Designing a minibinder against adenylate kinase

The target is adenylate kinase from Crateriforma conspicua, an enzyme that transfers phosphate between adenine nucleotides.

Target sequence: MNASNRRGVDHNDAPVFRIVFIGPPGAGKGTQCRRLSERLSIPHLSTGEMLRATKDGSEVGALVASHIDGGRLAPDDLVMKILTRRLEKADCSSGYLLDGFPRNVQQARLMDDYLSSQDEQLTHVISLCVPQEILIERLARRAETEDRDDDTDETIRVRLEIFESQTRPVLDYYRQSGILTDVDGTGTMDEVSQRLLACVV

Starting binder, 86 residues: MSLALQEALLELAERITRALQRFKRRYPGVLDGDDDDAAESSESESDDVGGVSPATRRRARLAKRLARRIMLMLVRVQLAGAAFDQ

Co-folded model of the target and the binder:
Amino acid sequence: MNASNRRGVDHNDAPVFRIVFIGPPGAGKGTQCRRLSERLSIPHLSTGEMLRATKDGSEVGALVASHIDGGRLAPDDLVMKILTRRLEKADCSSGYLLDGFPRNVQQARLMDDYLSSQDEQLTHVISLCVPQEILIERLARRAETEDRDDDTDETIRVRLEIFESQTRPVLDYYRQSGILTDVDGTGTMDEVSQRLLACVV
Amino acid sequence: MSLALQEALLELAERITRALQRFKRRYPGVLDGDDDDAAESSESESDDVGGVSPATRRRARLAKRLARRIMLMLVRVQLAGAAFDQ
């Protein structure tokens, strides 16, 4: 037994990170996801990447055609097919950070079913928490840089309530399984990044 | 896109897909082919195939493309909703 050679230079057992990242608009989620995924050396799988995958239509078009030809009609199943095709790629073998997925309980169940079929599971589900008043202020500043035609405060509040109603069942689903961690998203970007890193290492 | 519109589009796609499944059982092989765009751009088929007129085949292929486009659009709406949240 060569135990003397194992002090900190053994790279055979790299950790695996399968992370779901949940947060409302204005919470800084995109920036924090990029920073965390870079620190962990795992792909940041955002909804933008999935939109880009649907843009060319070649591979995704075949999945859509097969889905329709098989008589399957649920959009959540199709979203899940698109996601699992991405997860099967080699760069996801040591993990990934999901940003913007799952969006409802059906997708969360499908994700768990898929991972279980691979003898795998999510390692972390993170909810980035920011008080609503701060979110409204941040979103109002964002609206100013784009256009000022809207009723910003009332429209923003409606959008936040819609997000909360759609997201709360997903949070409850993960909370009941005991895998959800709520992280304070207030403070400096570096402070939030440190809290997030502490949740996973 | 409103939730009511998304529900209506899903219902439409369901009806189209079920009609296509019945059509495929009734007329096996008539819609088999990877080349929907080529069939749309060509007028080489003027005769019945498998007992199905060219006009009926064109409508079935259009319905197939419509169902596919609706489903892709519904997927993109789900993904775009998350992009707003960024």
């Amino acid at each position: 037994m060569n135990a003397s050679n194992r002090r900190g230079v053994d790279h055979n057992d790299a950790p695996v990170f399968r992370i779901v990242f949940i947060g409302p608009p204005g919470a800084g989620k995109g920036t924090q996801c990029r920073r965390l995924s870079e620190r962990l050396s795992i792909p940041h799988l955002s909804t933008g990447e999935m939109l880009r995958a649907t843009k060319d239509g070649s591979e995704v078009g075949a999945l859509v055609a097969s889905h329709i030809d098989g008589g399957r009609l649920a959009p959540d199943d199709l979203v899940m097919k698109i996601l699992t095709r991405r997860l099967e790629k080699a760069d996801c073998s040591s993990g990934y950070l999901l940003d913007g997925f799952p969006r409802n309980v059906q997708q969360a169940r499908l994700m768990d079913d898929y991972l279980s079929s691979q003898d795998e599971q999510l390692t972390h589900v993170i909810s980035l928490c920011v008080p609503q008043e701060i979110l409204i202020e941040r979103l109002a500043r964002r609206a100013e840089t784009e256009d000022r035609d809207d009723d910003t405060d009332e429209t923003i509040r409606v959008r936040l309530e819609i997000f909360e109603s759609q997201t709360r069942p997903v949070l409850d689903y993960y909370r009941q399984s005991g895998i959800l961690t709520d992280v304070d998203g207030t403070g400096t970007m570096d402070e939030v990044s440190q809290r997030l890193l502490a949740c996973v290492v | 896109m409103s939730l009511a519109l998304q529900e209506a589009l899903l219902e439409l796609a369901e009806r189209i897909t079920r009609a296509l499944q019945r059509f495929k059982r009734r007329y096996p092989g008539v819609l088999d082919g990877d080349d929907d765009d080529a069939a749309e751009s060509s007028e080489s088929e003027s005769d019945d195939v498998g007992g199905v007129s060219p006009a009926t085949r064109r409508r079935a292929r259009l319905a197939k493309r419509l169902a596919r486009r609706i489903m892709l659009m519904l997927v993109r709406v789900q993904l775009a909703g998350a992009a707003f949240d960024q």

The site combines a hydrophobic surface, including target Leu51, Ile68, Leu73, Pro75 and Leu78, with charged residues such as Asp69, Asp76 and Arg103. The binder meets it with helices 1 and 3. All structures and binding effects described here are computed, with none measured. Each step mutates the parent, meaning the best design so far.

Step 1. What does Arg76Gln/Ala82Trp/Phe84Arg do to helix 3, where the old residues respectively touch target Leu51 and Thr54; Thr47, Gly100 and Arg103; and Arg159? Prediction: The variant is expected to be a stronger binder and becomes the parent. Gln76 keeps a hydrogen bond to target Thr54, Trp82 reaches target Val79 and Phe101, and Arg84 makes only glancing contacts. The large indole may fill unused space, though its contribution is not isolated.

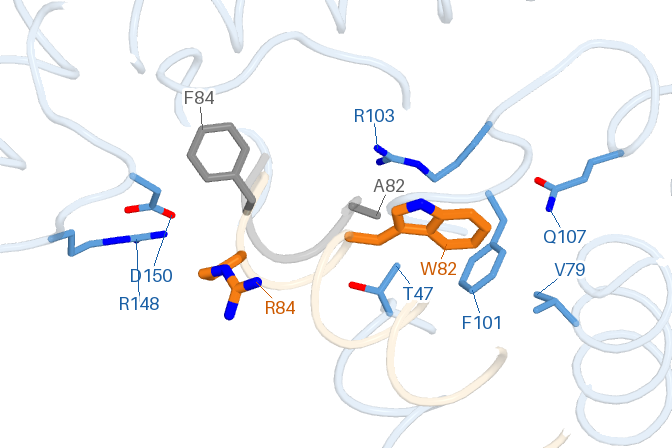
Ala82Trp/Phe84Arg near target Val79, Phe101, Arg103 and Asp150, with old side chains gray, new ones orange and target residues blue. Throughout, dashed lines are the polar contacts of just the one model drawn; some don't hold up in repeat predictions, and the text doesn't count them.

Step 2. In helix 1, Leu10 rests on target Pro75 and Ala13 grazes target Leu73. What follows from Leu10Met/Ala13Leu? Prediction: An equally good binder is expected, so the parent stays. Met10 adds target Leu73 and Leu13 brushes target Ile68, contacts perhaps too peripheral to matter.

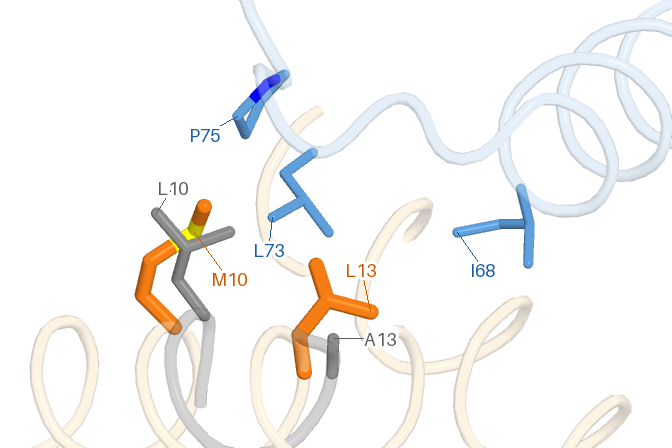
Leu10Met/Ala13Leu beside target Ile68, Leu73 and Pro75.

Step 3. How does Lys24Phe/Met71Pro/Gln76Phe fare? Lys24 skims target Asp69, Met71 nestles among target Ile68, Leu73, Pro75 and Leu78, and Gln76 hydrogen-bonds to target Thr54. Prediction: This is expected to be a far weaker binder, with no reliable placement on the target. Proline may disrupt helix 3 while removing a well-packed side chain.

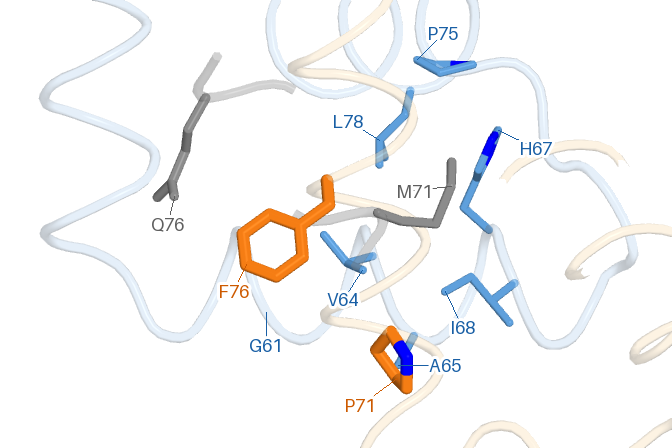
Met71Pro/Gln76Phe laid onto the parent's pose, near target Val64, Ile68, Pro75 and Leu78.

Step 4. What about Leu10Tyr/Glu14Phe/Arg84His, when Leu10 touches target Pro75, Glu14 touches target Leu73, and Arg84 lies loosely by target Asp150? Prediction: A weaker binder is expected. Tyr10 and Phe14 both meet target Leu73, and His84 hydrogen-bonds to target Asp150. Two rings sharing one leucine may compensate poorly for position 10 leaving the proline.

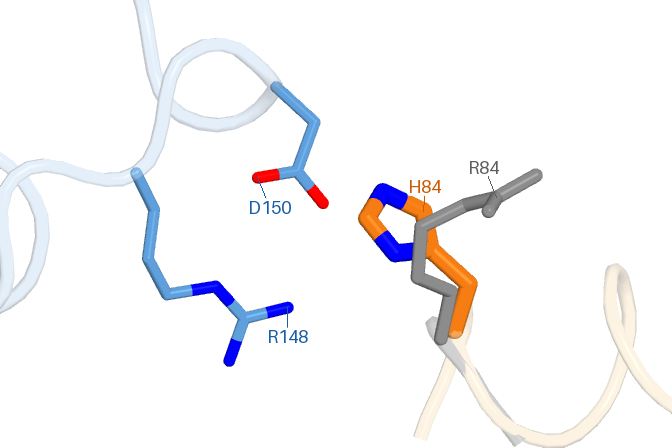
Arg84His beside target Arg148 and Asp150.

Step 5. Lys24 borders target Asp69, Leu79 contacts target Met50, Leu51 and Phe101, and Trp82 shares that phenylalanine. What does Lys24Leu/Leu79Tyr/Trp82Glu bring? Prediction: The design is expected to be a much weaker binder. Its position is uncertain, but tyrosine may crowd this hydrophobic patch, and burying glutamate there would be costly.

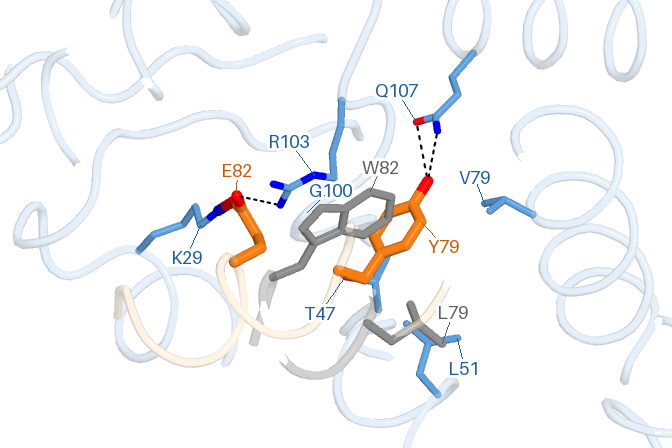
Leu79Tyr/Trp82Glu among target Thr47, Leu51, Val79 and Arg103.

Step 6. What happens with Glu14Tyr/Met71Phe/Trp82Leu, given that Glu14 and Met71 both touch target Leu73 and Trp82 lies against target Val79 and Phe101? Prediction: A far weaker binder is expected, and no dependable complex emerges. Rigid phenylalanine may not fit where methionine bends, while leucine would fill less room than tryptophan.

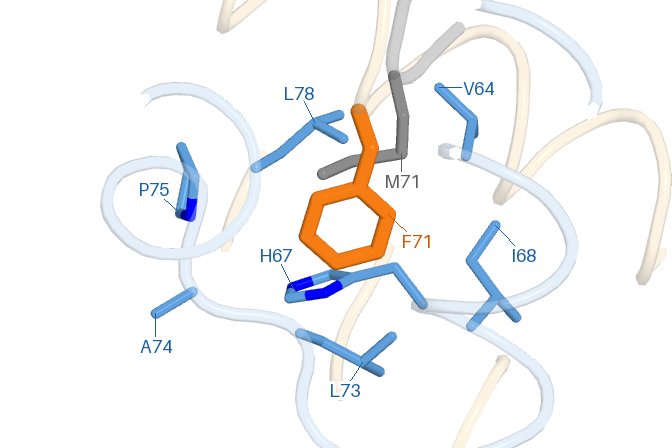
Met71Phe amid target Val64, Ile68, Leu73, Pro75 and Leu78.

Step 7. Leu10Val/Glu14Tyr/Gln78Asn replaces residues touching target Pro75, Leu73 and, faintly, Asp76. What is the effect? Prediction: It is expected to be a much weaker binder, without a trustworthy bound arrangement. Shorter side chains at 10 and 78 may lose reach, but there are no contacts to confirm this.

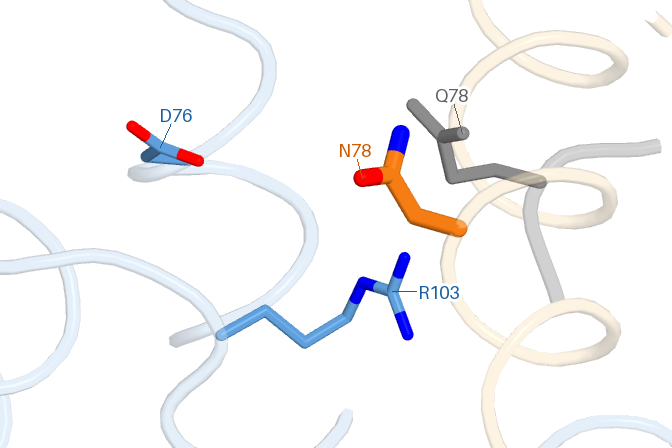
Gln78Asn near target Asp76 and Arg103.

Step 8. Thr17 sits against target Leu73, while Asp85 makes a salt bridge to target Arg103 and a backbone hydrogen bond to target Arg159. How does Thr17Val/Asp85Glu compare? Prediction: Expected to be a stronger binder, it becomes the parent. Val17 adds target Ile68, whereas Glu85 only grazes target Pro25 and Arg103. Trading a hydroxyl for a methyl beside hydrophobic residues is a plausible reason.

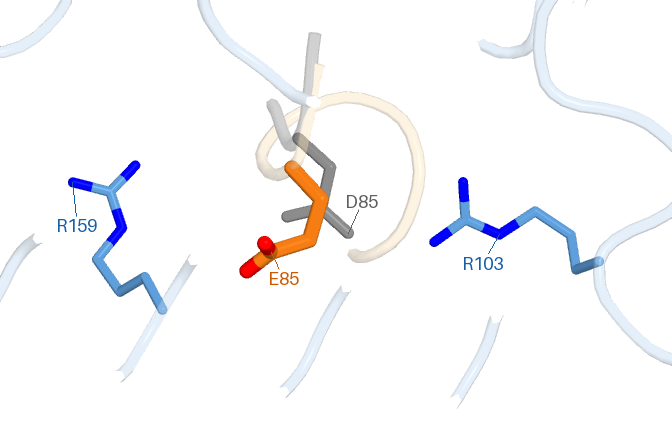
Asp85Glu with target Arg103 and Arg159.

Step 9. What comes of Gln21Leu/Gln76Arg/Ala83Tyr? Gln21 hydrogen-bonds to the backbone of target Asp69, Gln76 to target Thr54, and Ala83 skims target Thr47 and Gly48. Prediction: The result is expected to be a weaker binder. Arg76 keeps the same partners and Tyr83 leans on target Gly48, but Leu21 cannot make the hydrogen bond, which may contribute.

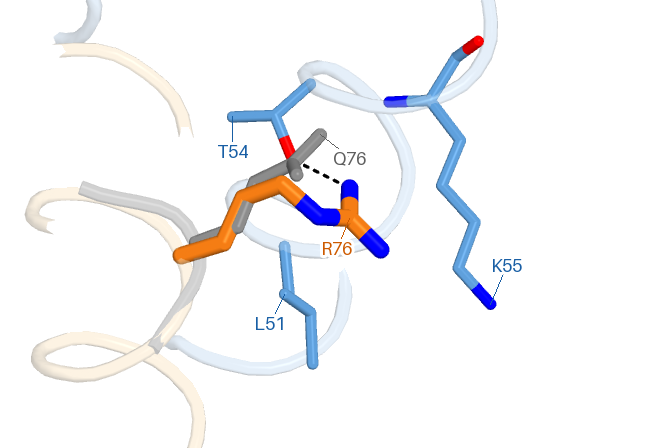
Gln76Arg beside target Leu51, Thr54 and Lys55.

Step 10. Binder Arg68 lies on target Val64 and Ala65, while Gln76 and the terminal Gln86 hydrogen-bond to target Thr54 and Lys29, respectively. What does Arg68Ile/Gln76Met/Gln86Glu do? Prediction: A weaker binder is expected. The isoleucine adds target Ile68 and the methionine adds target Lys55, but both hydrogen bonds vanish. Glu86 also approaches target Asp99, where like charges probably repel.

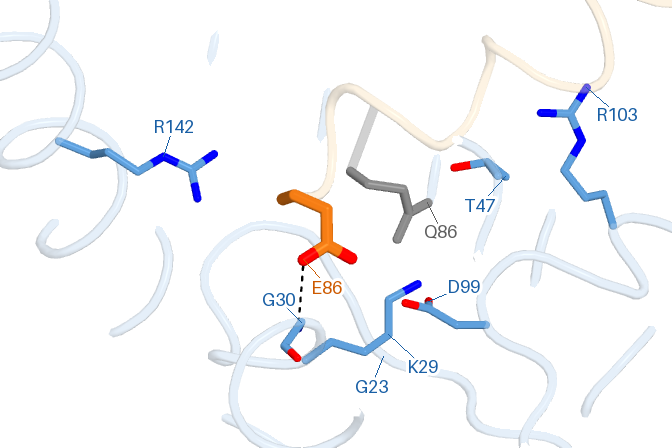
Gln86Glu near target Lys29, Asp99 and Arg142.

Step 11. How does Gln76Arg/Trp82Ala fare, with Gln76 on target Leu51 and Thr54, and Trp82 on target Thr47, Phe101 and Arg103? Prediction: Restoring these starting residues is expected to give a weaker binder. Arg76 keeps its partners, but Ala82 cannot reach target Phe101. That loss may outweigh a new salt bridge from Arg84 to target Asp150.

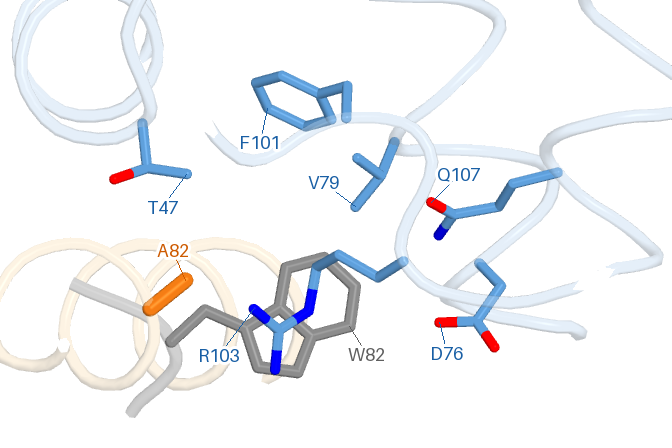
Trp82Ala among target Thr47, Val79, Phe101 and Arg103.

Step 12. What follows from Ala13Leu/Glu14Gln/Lys64Arg/Gln78Leu? Ala13 and Glu14 adjoin target Leu73, Lys64 brushes target Asp69, and Gln78 hydrogen-bonds to target Asp76. Prediction: This is expected to be a stronger binder and is the next parent. Binder Leu78 settles against target Pro75 and Asp76, while the other three change their contacts little. Wider nonpolar coverage of the proline may help, as may a salt bridge from binder Arg68 to target Asp69.

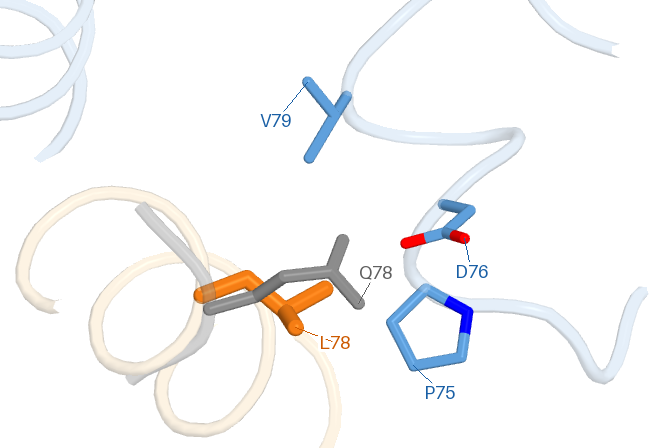
Gln78Leu beside target Pro75, Asp76 and Val79.

Step 13. Val17 touches target Gly71 and Leu73, Ala67 touches target Ile68, and Gln76 bonds to target Thr54. What about Val17Phe/Ala67Met/Gln76Leu? Prediction: A far weaker binder is expected, one that cannot be placed with confidence. Bulk at 17 and 67 may push the helices off the surface, and leucine lacks glutamine's hydrogen-bonding amide.

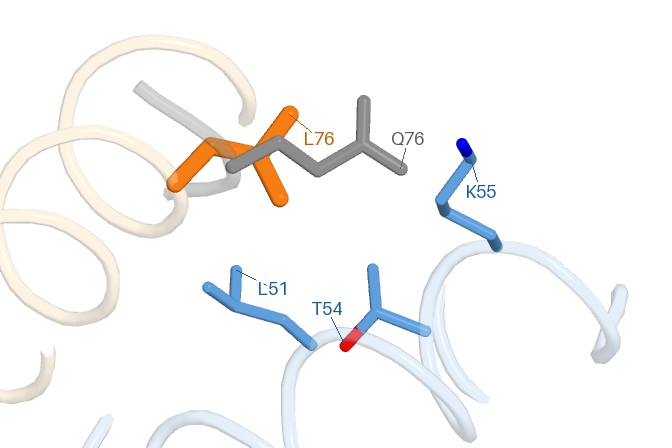
Gln76Leu near target Leu51, Thr54 and Lys55.

Step 14. What does Val17Thr/Gln76Arg/Glu85Asp change? Val17 contacts target Gly71 and Leu73, Gln76 contacts target Leu51 and Thr54, and Glu85 now engages target Arg103 and Arg159. Prediction: The variant is expected to be a much weaker binder. Thr17 keeps its partners, Arg76 adds target Lys55, and Asp85 retains only the salt bridge to target Arg103. Added polarity at 17 and neighboring positive charges at 76 may hurt, but these modest shifts do not explain so large a drop.

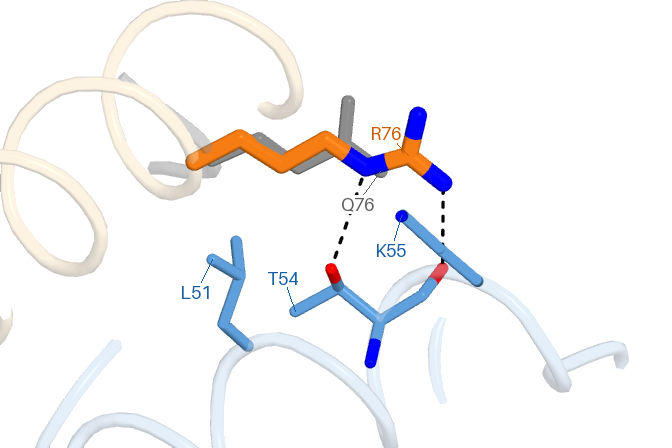
Gln76Arg with target Leu51, Thr54 and Lys55.

Step 15. Gln21 and Arg68 make polar bonds to target Asp69, Arg68 also lies across target Val64, Ala65 and Ile68, and Val77 has no consistent partner. How does Gln21Met/Arg68Leu/Val77Ala compare? Prediction: It is expected to be a stronger binder and is kept. Met21 rests on target Gly71, Leu68 retains arginine's nonpolar contacts, and Ala77 stays uninvolved. Leucine probably suits this hydrophobic patch, while binder Arg64 takes over the salt bridge to target Asp69.

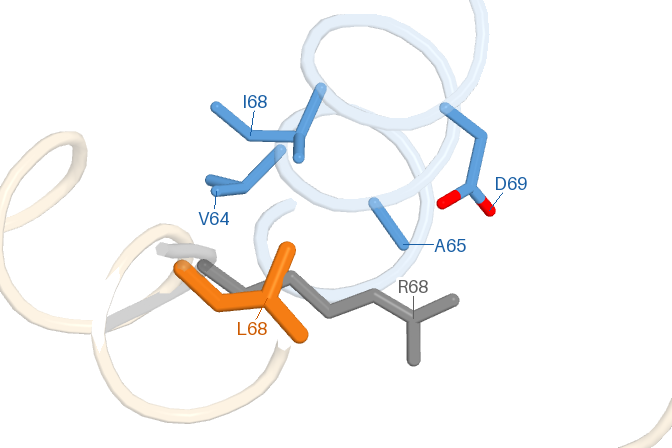
Arg68Leu beside target Val64, Ala65, Ile68 and Asp69.

The best design carries the mutations of steps 1, 8, 12 and 15. It is expected to be a far stronger binder than the starting design, and its interface is confidently modelled.

Final sequence: MSLALQEALLELLQRIVRALMRFKRRYPGVLDGDDDDAAESSESESDDVGGVSPATRRRARLARRLALRIMLMLVQALLAGWAREQ

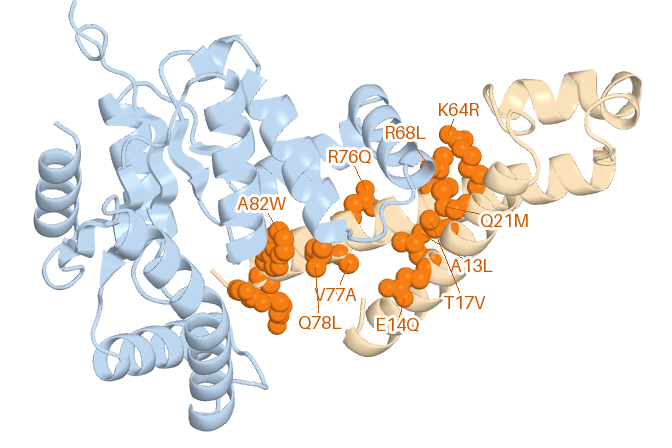
The whole final complex, with the target pale blue, the binder pale orange and side chains that differ from the start as orange spheres.

What does this target want from a binder? Mutations always come in groups here, so individual preferences are inferences. The predictions favor a broad hydrophobic face. Binder Leu10, Val17, Ala67, Leu68, Met71, Val75 and Leu78 cover the target surface from Val64 to Val79, while binder Leu79 and a large aromatic, Trp82, reach target Phe101. Around that face they favor matched polar groups: Gln76 for target Thr54, Arg64 for target Asp69 and Glu85 for target Arg103.

The predictions disfavor designs with proline or phenylalanine at binder position 71, aromatics at 14, 17 or 79, extra bulk at 67, or an acidic side chain at 86. Every variant that gives up Gln76 or Trp82 is also expected to be a weaker binder.